Substitutions in a minibinder against a YceI family protein

Target, a YceI family protein from Bacteroidota: MQYLVIFCITIFTQLHLNAQSAYSTIRSKIDYRISMDSKTWKASKYMGDLTLDDVTENGTMLKATGTFKYKVIGIGTINYTADLKMVLDEIIVKKIYWTQPYTGVLYQIGD

Starting binder, 84 residues: ENAAELLARMKRALELFKKDVIKKYGPSEEELQKILDKYADKMEAVYKKYQNDLDIVAKKGLKLFDDYMYDVLQEVERQKAAAQ

Backbone model:
């Protein structure tokens, strides 16, 4: 009984830590790609506060959704989608896209 | 989406931007229109040059719209500072 409880706690703890690590990695990679792209923006400013609200997996591909803060005149919230690929032990951001303020047209980073 | 639909979207974007600029910075619509016209030529040149390639117009137009908004906001802020 004691060994089974310890085993279950160990398995649960490891699963939780791995999920948090993947979440943090995905969030950070998306945040970094937007931040780097934003260096060429003029009127618009990337304000950060990026969230990762959902991640779905299909084979080696991941689709992430969330929000970030964006400023032109006032600060607004942008809903983004990102496509990522798992390659060996690495997560690669393939593209990030959202509809731009004012225009409503799709803006895309990446492919 | 065809070129006419993209142009309509960009016109609507401009109207929304104008409304926000007036609300925050307070120029009259006439004053703002003069500023908008001053910086419009770059946007018009891109649409004229690429008008038959919607993918290029969309990509260039979005970047140029951000640059256009920047130029307009800088001039709005300059004129407001000069009036004080």

The target's site comprised loop residues K42–S44, V72, I73, Y102 and T103, along with strand residues Q100 and V105. Binder helix 1 lay against target I73, Y102, T103 and V105, while helix 3 shared that surface and extended to K42–S44. Nothing was tested at the bench: all structures and binding outcomes were model predictions. Each round was compared with the best design so far, called the parent sequence.

1. The binder was changed by M10F/K24E in helix 1. M10 had rested on target T103, and K24 had touched target I73 and hydrogen-bonded to its backbone. A large predicted enhancement of binding followed, and this became the parent sequence. F10 and E24 kept the packing without that bond. Binder L6 and Y25 reached target V105 and I73 respectively, and binder R9 left T103 to bond with the G104 backbone. Helix 1 may have seated better, though neither substitution could be credited alone.

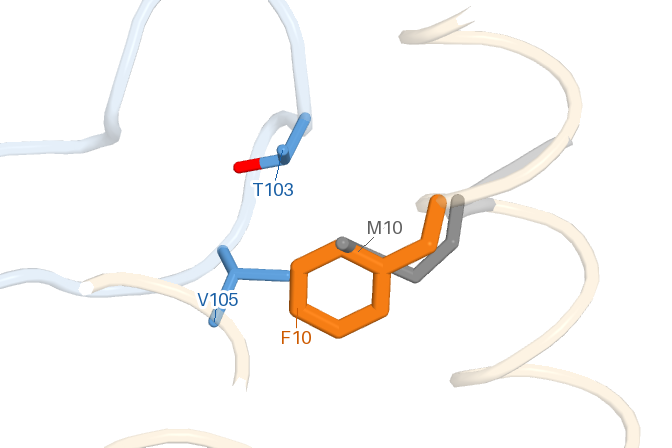
M10F near target T103 and V105, with the old side chain gray, the new one orange and target residues blue. Dashes in these pictures mark polar contacts in a single prediction; a bond that most other predictions lack is treated as absent in the text.

2. Logged F10N/Y25I, replacing rings that touched target T103 and I73 respectively. Predicted affinity: much worsened. No reliable bound arrangement emerged, so the loss of aromatic packing was only a possible cause.

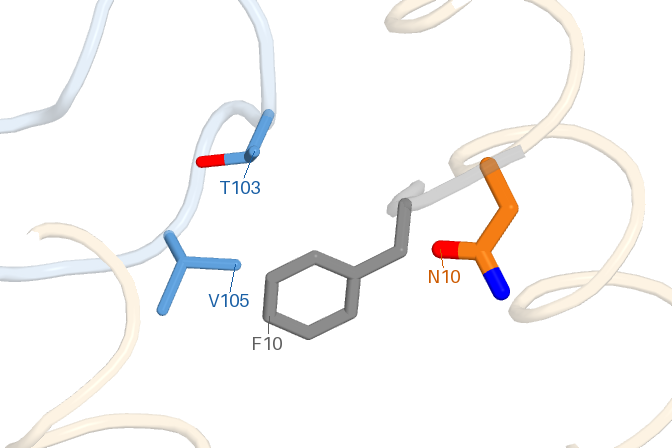
F10N near target T103 and V105.

3. R9 had touched target V105 and hydrogen-bonded to the G104 backbone. If the binder underwent R9M, the complex was expected to form far less readily. M9 still met V105, but binder L6 no longer did. A methionine side chain cannot donate the bond to G104, which may have helped hold helix 1 in place.

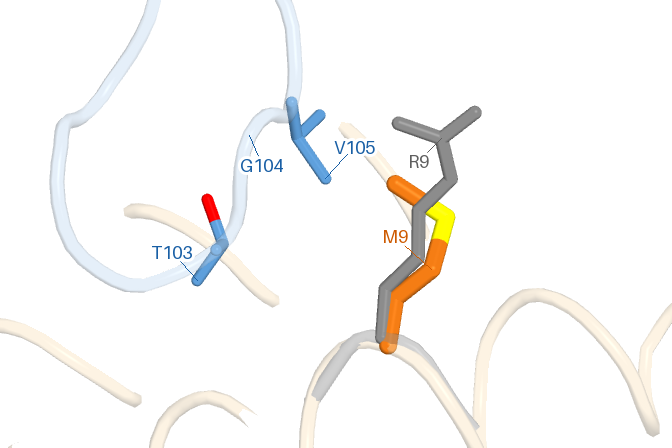
R9M beside target T103, G104 and V105.

4. The binder was changed by A13G/A58R. A13 had packed against target Y102 and T103, while A58 in helix 3 had grazed target V105. Modelled binding was enhanced, and both substitutions were carried forward. G13 made little contact, but R58 lay along target V105 and L106 and hydrogen-bonded to the L106 backbone. Binder F65 also reached target Q100. Either arginine's reach or a subtle reseating around glycine could have contributed.

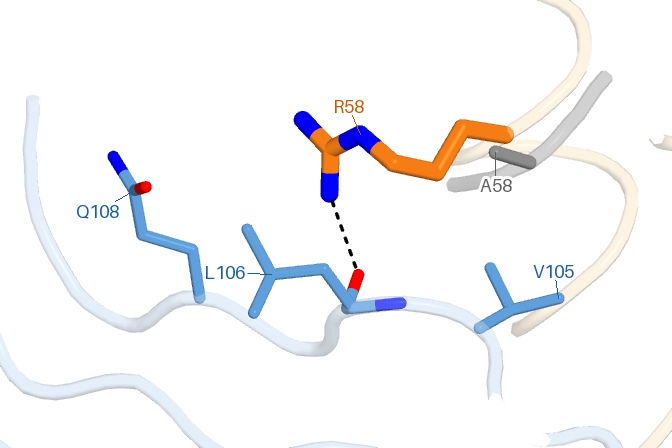
A58R beside target V105, L106 and Q108.

5. Logged L6F/Y25I, at residues resting on target V105 and I73 respectively. Computed affinity: sharply worsened. Both replacements kept those partners, yet binder F10 and R58 lost V105, and R58 lost its bond to target L106. The bulkier F6 may have crowded its neighbours, although a cost from Y25I was also plausible.

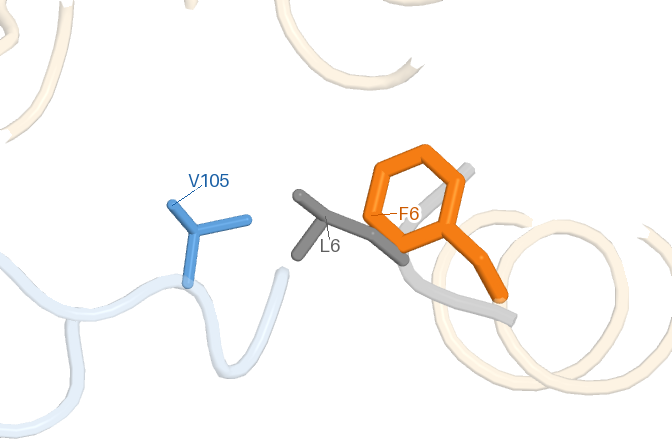
L6F beside target V105, with the old binder laid onto the new pose.

6. Y50, in helix 2, had made no lasting contact with the target. With Y50H, the complex was predicted to form more readily, and the variant became the parent sequence. H50 made no lasting contact either, so the interface did not explain the gain.

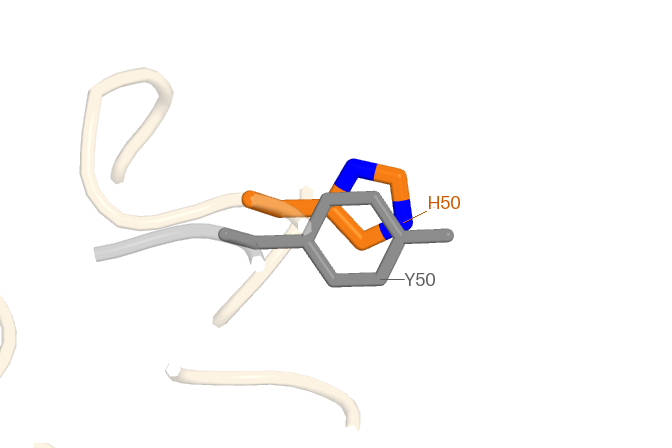
Y50H, with no target residue close enough to draw.

7. The binder was changed by G13L, where glycine had skimmed target Y102 and T103. What followed for predicted binding was impairment. L13 packed against T103, but binder F10 lost that contact and binder R9 lost its hold on target G104 and V105. Despite added contacts from helix 3, the larger side chain probably wedged this part of helix 1 away.

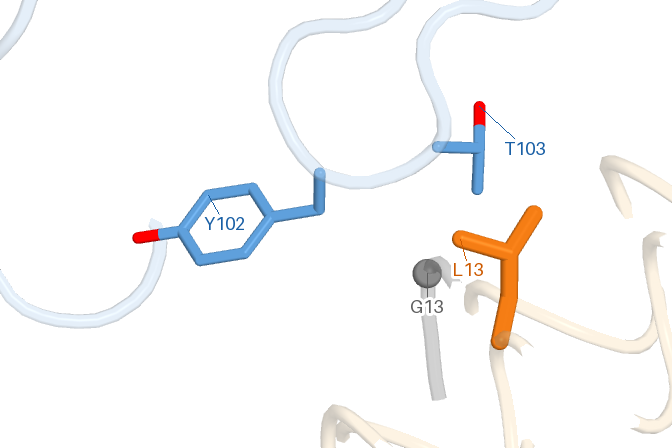
G13L facing target Y102 and T103.

8. Logged Y25W/F65N. Y25 had touched target I73 and bonded to its backbone, while F65 in helix 3 had covered target Q100, Y102 and T103. Predicted affinity: greatly worsened. The binder shifted, leaving W25 only brushing I73 and N65 only brushing T103. Asparagine was probably too small to replace the ring, and tryptophan may have fitted the loop poorly.

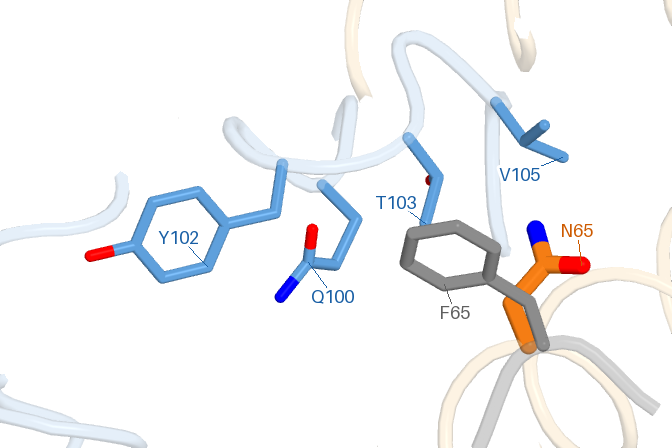
F65N near target Q100, Y102, T103 and V105.

9. G13 had lightly touched target Y102 and T103, and E24 had leaned on target I73. If the binder underwent G13A/E24K, restoring both starting residues, the modelled complex formed about as readily. A13 regained its packing and K24 its bond to the I73 backbone. Binder Y25 lost its own bond there, and binder D67 lost a salt bridge to target K42, perhaps cancelling the gains. The parent sequence was retained.

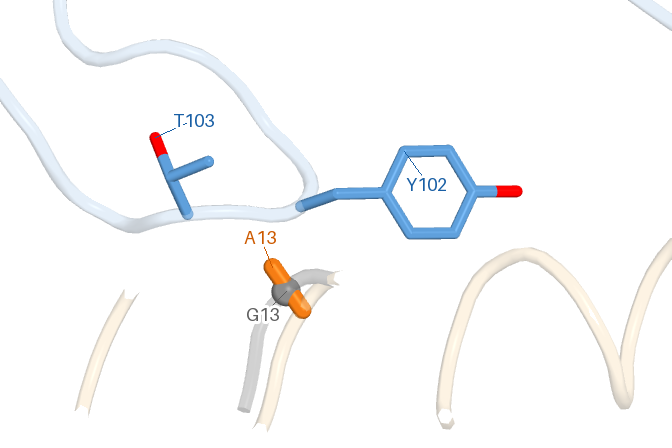
G13A facing target Y102 and T103.

10. The binder was changed by R58Y/D66M in helix 3. R58 had engaged target V105 and L106, and D66 had hydrogen-bonded to the backbone of target K42 and A43. Computed binding was impaired. Y58 preserved the packing and the L106 bond, whereas M66 only skirted the loop. Loss of the carboxylate, a good acceptor for backbone NH groups, seemed the likelier cause, though binder R9 also lost its bond to target G104.

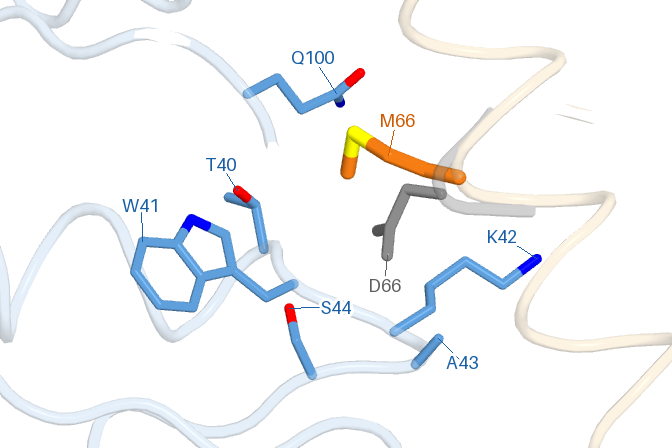
D66M near target T40–S44 and Q100.

11. Logged Y70A, removing a helix 3 ring that lay on target K42 and A43. Expected affinity: maintained, with no change of parent sequence. A70 still touched both residues, suggesting that the ring added little.

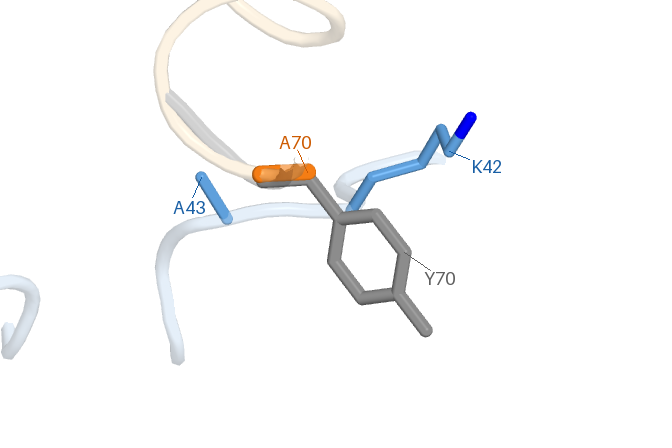
Y70A beside target K42 and A43.

12. R58 had held target V105 and the L106 backbone, and Y70 had touched target K42 and A43. With R58A/Y70A, the complex was predicted to form about as readily, and the pair was not kept. A70 retained its contacts, while A58 lost the bond and hardly reached V105. Since Y70A alone had been neutral, the arginine appeared dispensable here.

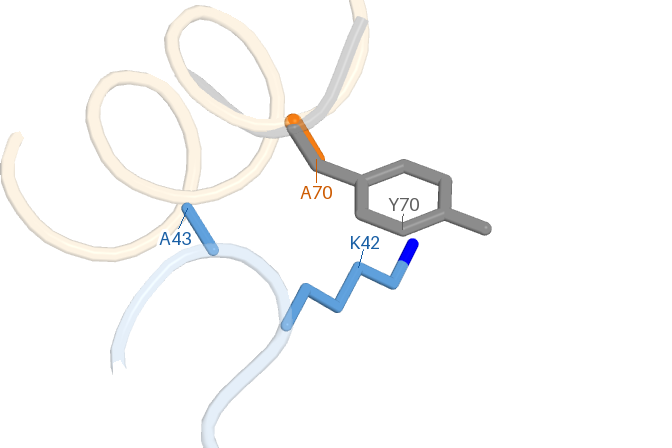
Y70A, from the paired substitution, beside target K42 and A43.

13. The binder was changed by R9K/F10Q. R9 had engaged target G104 and V105, and F10 had covered target T103 and V105. No net effect on modelled binding followed, and the parent sequence stood. K9 touched V105 without bonding to G104, and Q10 made only faint contact. The missing bond was therefore unlikely to explain round 3 by itself; the positive charge shared by lysine and arginine may have mattered more.

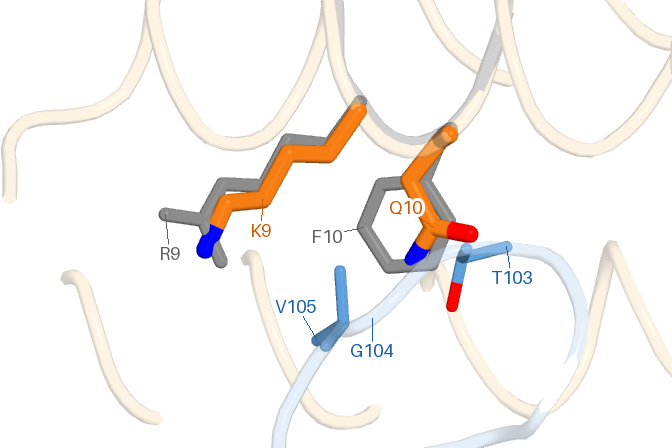
R9K/F10Q near target T103, G104 and V105.

14. Logged L6F/F65S, where L6 had met target V105 and F65 had spanned target Q100, Y102 and T103. Predicted affinity: much worsened. F6 stayed on V105. S65 hydrogen-bonded to T103 and touched V105, but gave up Q100 and Y102. A small polar group seemed a poor exchange for the ring, as in round 8, although L6F may have shared the blame.

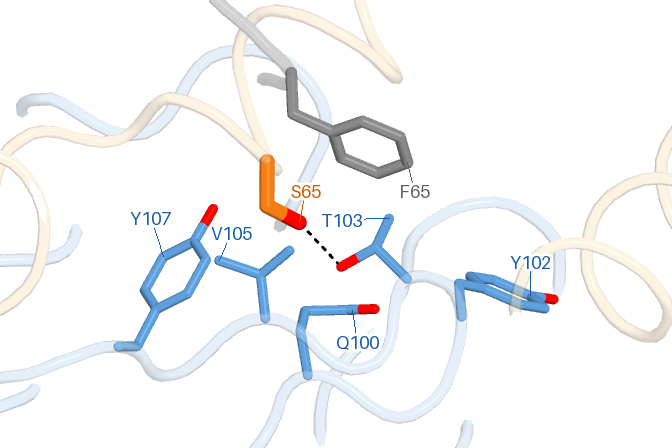
F65S near target Q100, Y102, T103, V105 and Y107.

15. R9 had bonded to target G104 and touched V105, while F10 had lain on target T103 and V105. If the binder underwent R9M/F10H, the complex was expected to form far less readily. Both replacements still packed there, but the G104 bond was gone, and binder F17, V21 and Y25 lost interactions with target V72 or I73. R9M had been harmful alone, so the lost charge was again a plausible cause.

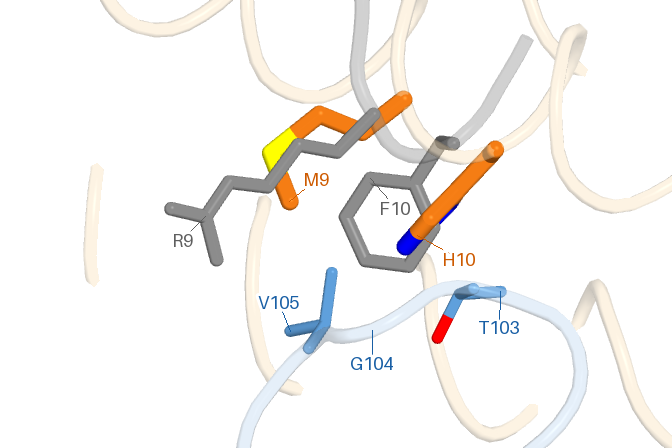
R9M/F10H near target T103, G104 and V105.

16. The binder was changed by Y70V, at the tyrosine resting on target K42 and A43. Computed binding showed no net change, and the substitution was set aside. V70 kept both contacts, again suggesting that a short side chain sufficed. Binder Y25 lost its bond to target I73 without evident cost.

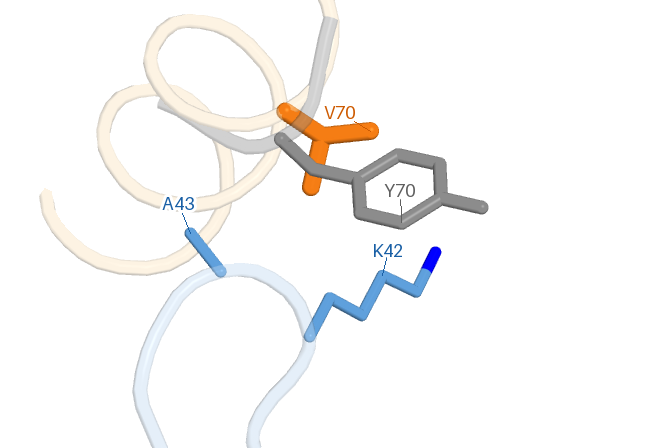
Y70V beside target K42 and A43.

17. Logged F10M, returning the ring over target T103 and V105 to methionine. Modelled affinity: maintained, so the parent sequence kept F10. M10 touched only V105. As in round 13, an aromatic residue appeared unnecessary here.

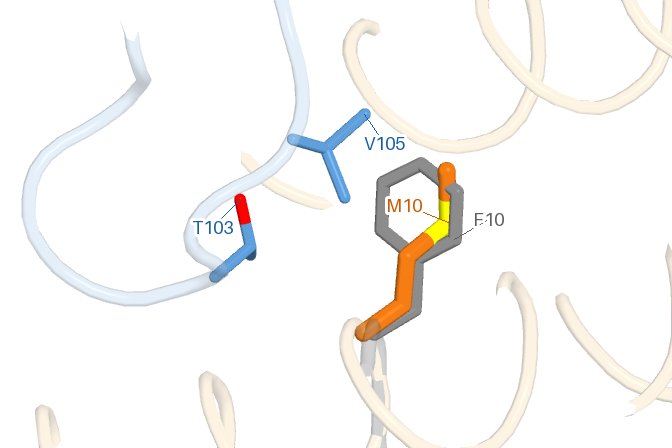
F10M near target T103 and V105.

18. G13 had grazed target Y102 and T103, and R58 had contacted target V105 and L106. With G13F/R58W, the complex was predicted to form much less readily. W58 kept the L106 backbone bond and moved its packing to target L106 and Q108. F13 pressed on Y102 and T103, while binder D20 lost its hydrogen bond and packing with Y102. Crowding at position 13 would fit round 7, though W58 was not tested separately.

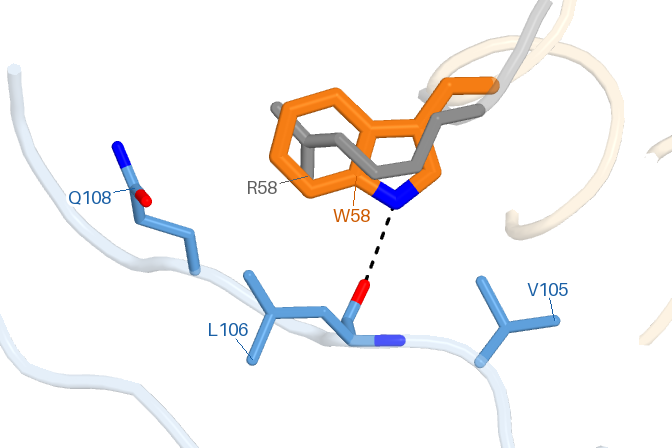
R58W beside target V105, L106 and Q108.

19. The binder was changed by L6M/L62V. L6 had touched target V105, and L62 in helix 3 had touched target Q100, V105 and Y107. Predicted binding was essentially unchanged, and neither substitution was kept. M6 stayed on V105 while V62 reached only Y107, suggesting some latitude for aliphatic side chains at both positions.

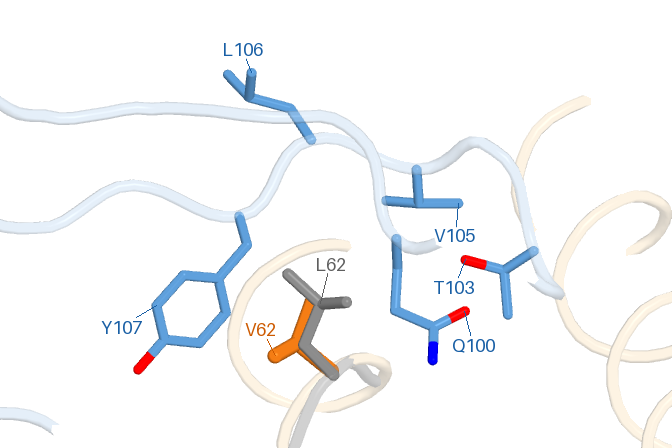
L62V near target Q100, T103 and V105–Y107.

The best design was the parent sequence from round 6, carrying M10F/A13G/K24E/Y50H/A58R, with far better predicted binding than the starting binder.

Final sequence: ENAAELLARFKRGLELFKKDVIKEYGPSEEELQKILDKYADKMEAVYKKHQNDLDIVRKKGLKLFDDYMYDVLQEVERQKAAAQ

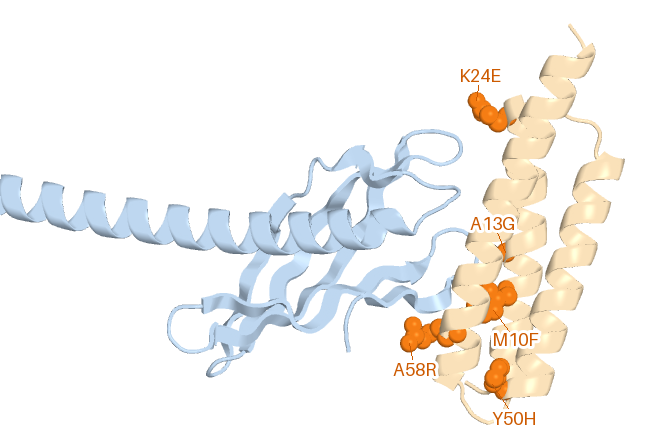
The final complex, with the target pale blue, the binder pale orange and side chains that differ from the start as orange spheres.

The predictions favored a hydrophobic face bordered by polar groups that met the target's backbone. On binder helix 3, that meant aromatic F65 over target Q100, Y102 and T103, an aliphatic residue at 62, and D66 bonding to the backbone of target K42 and A43. On helix 1, it meant a positive side chain at 9 near target G104 and V105, glycine or alanine at 13, leucine or methionine at 6, and Y25 against target I73. The evidence for positions 6, 25, 62, 65 and 66 came only from paired substitutions. Binder F17 and D20 also engaged target Y102 but were never varied.

Binder positions 10, 24, 58 and 70 were more forgiving, and reversing individual parts of the gains from rounds 1 and 4 revealed no decisive residue. The changes to avoid, according to the predictions, were bulk at 13, methionine at 9, and the combinations that placed phenylalanine at 6, replaced Y25, made 65 small and polar, or removed the carboxylate at 66.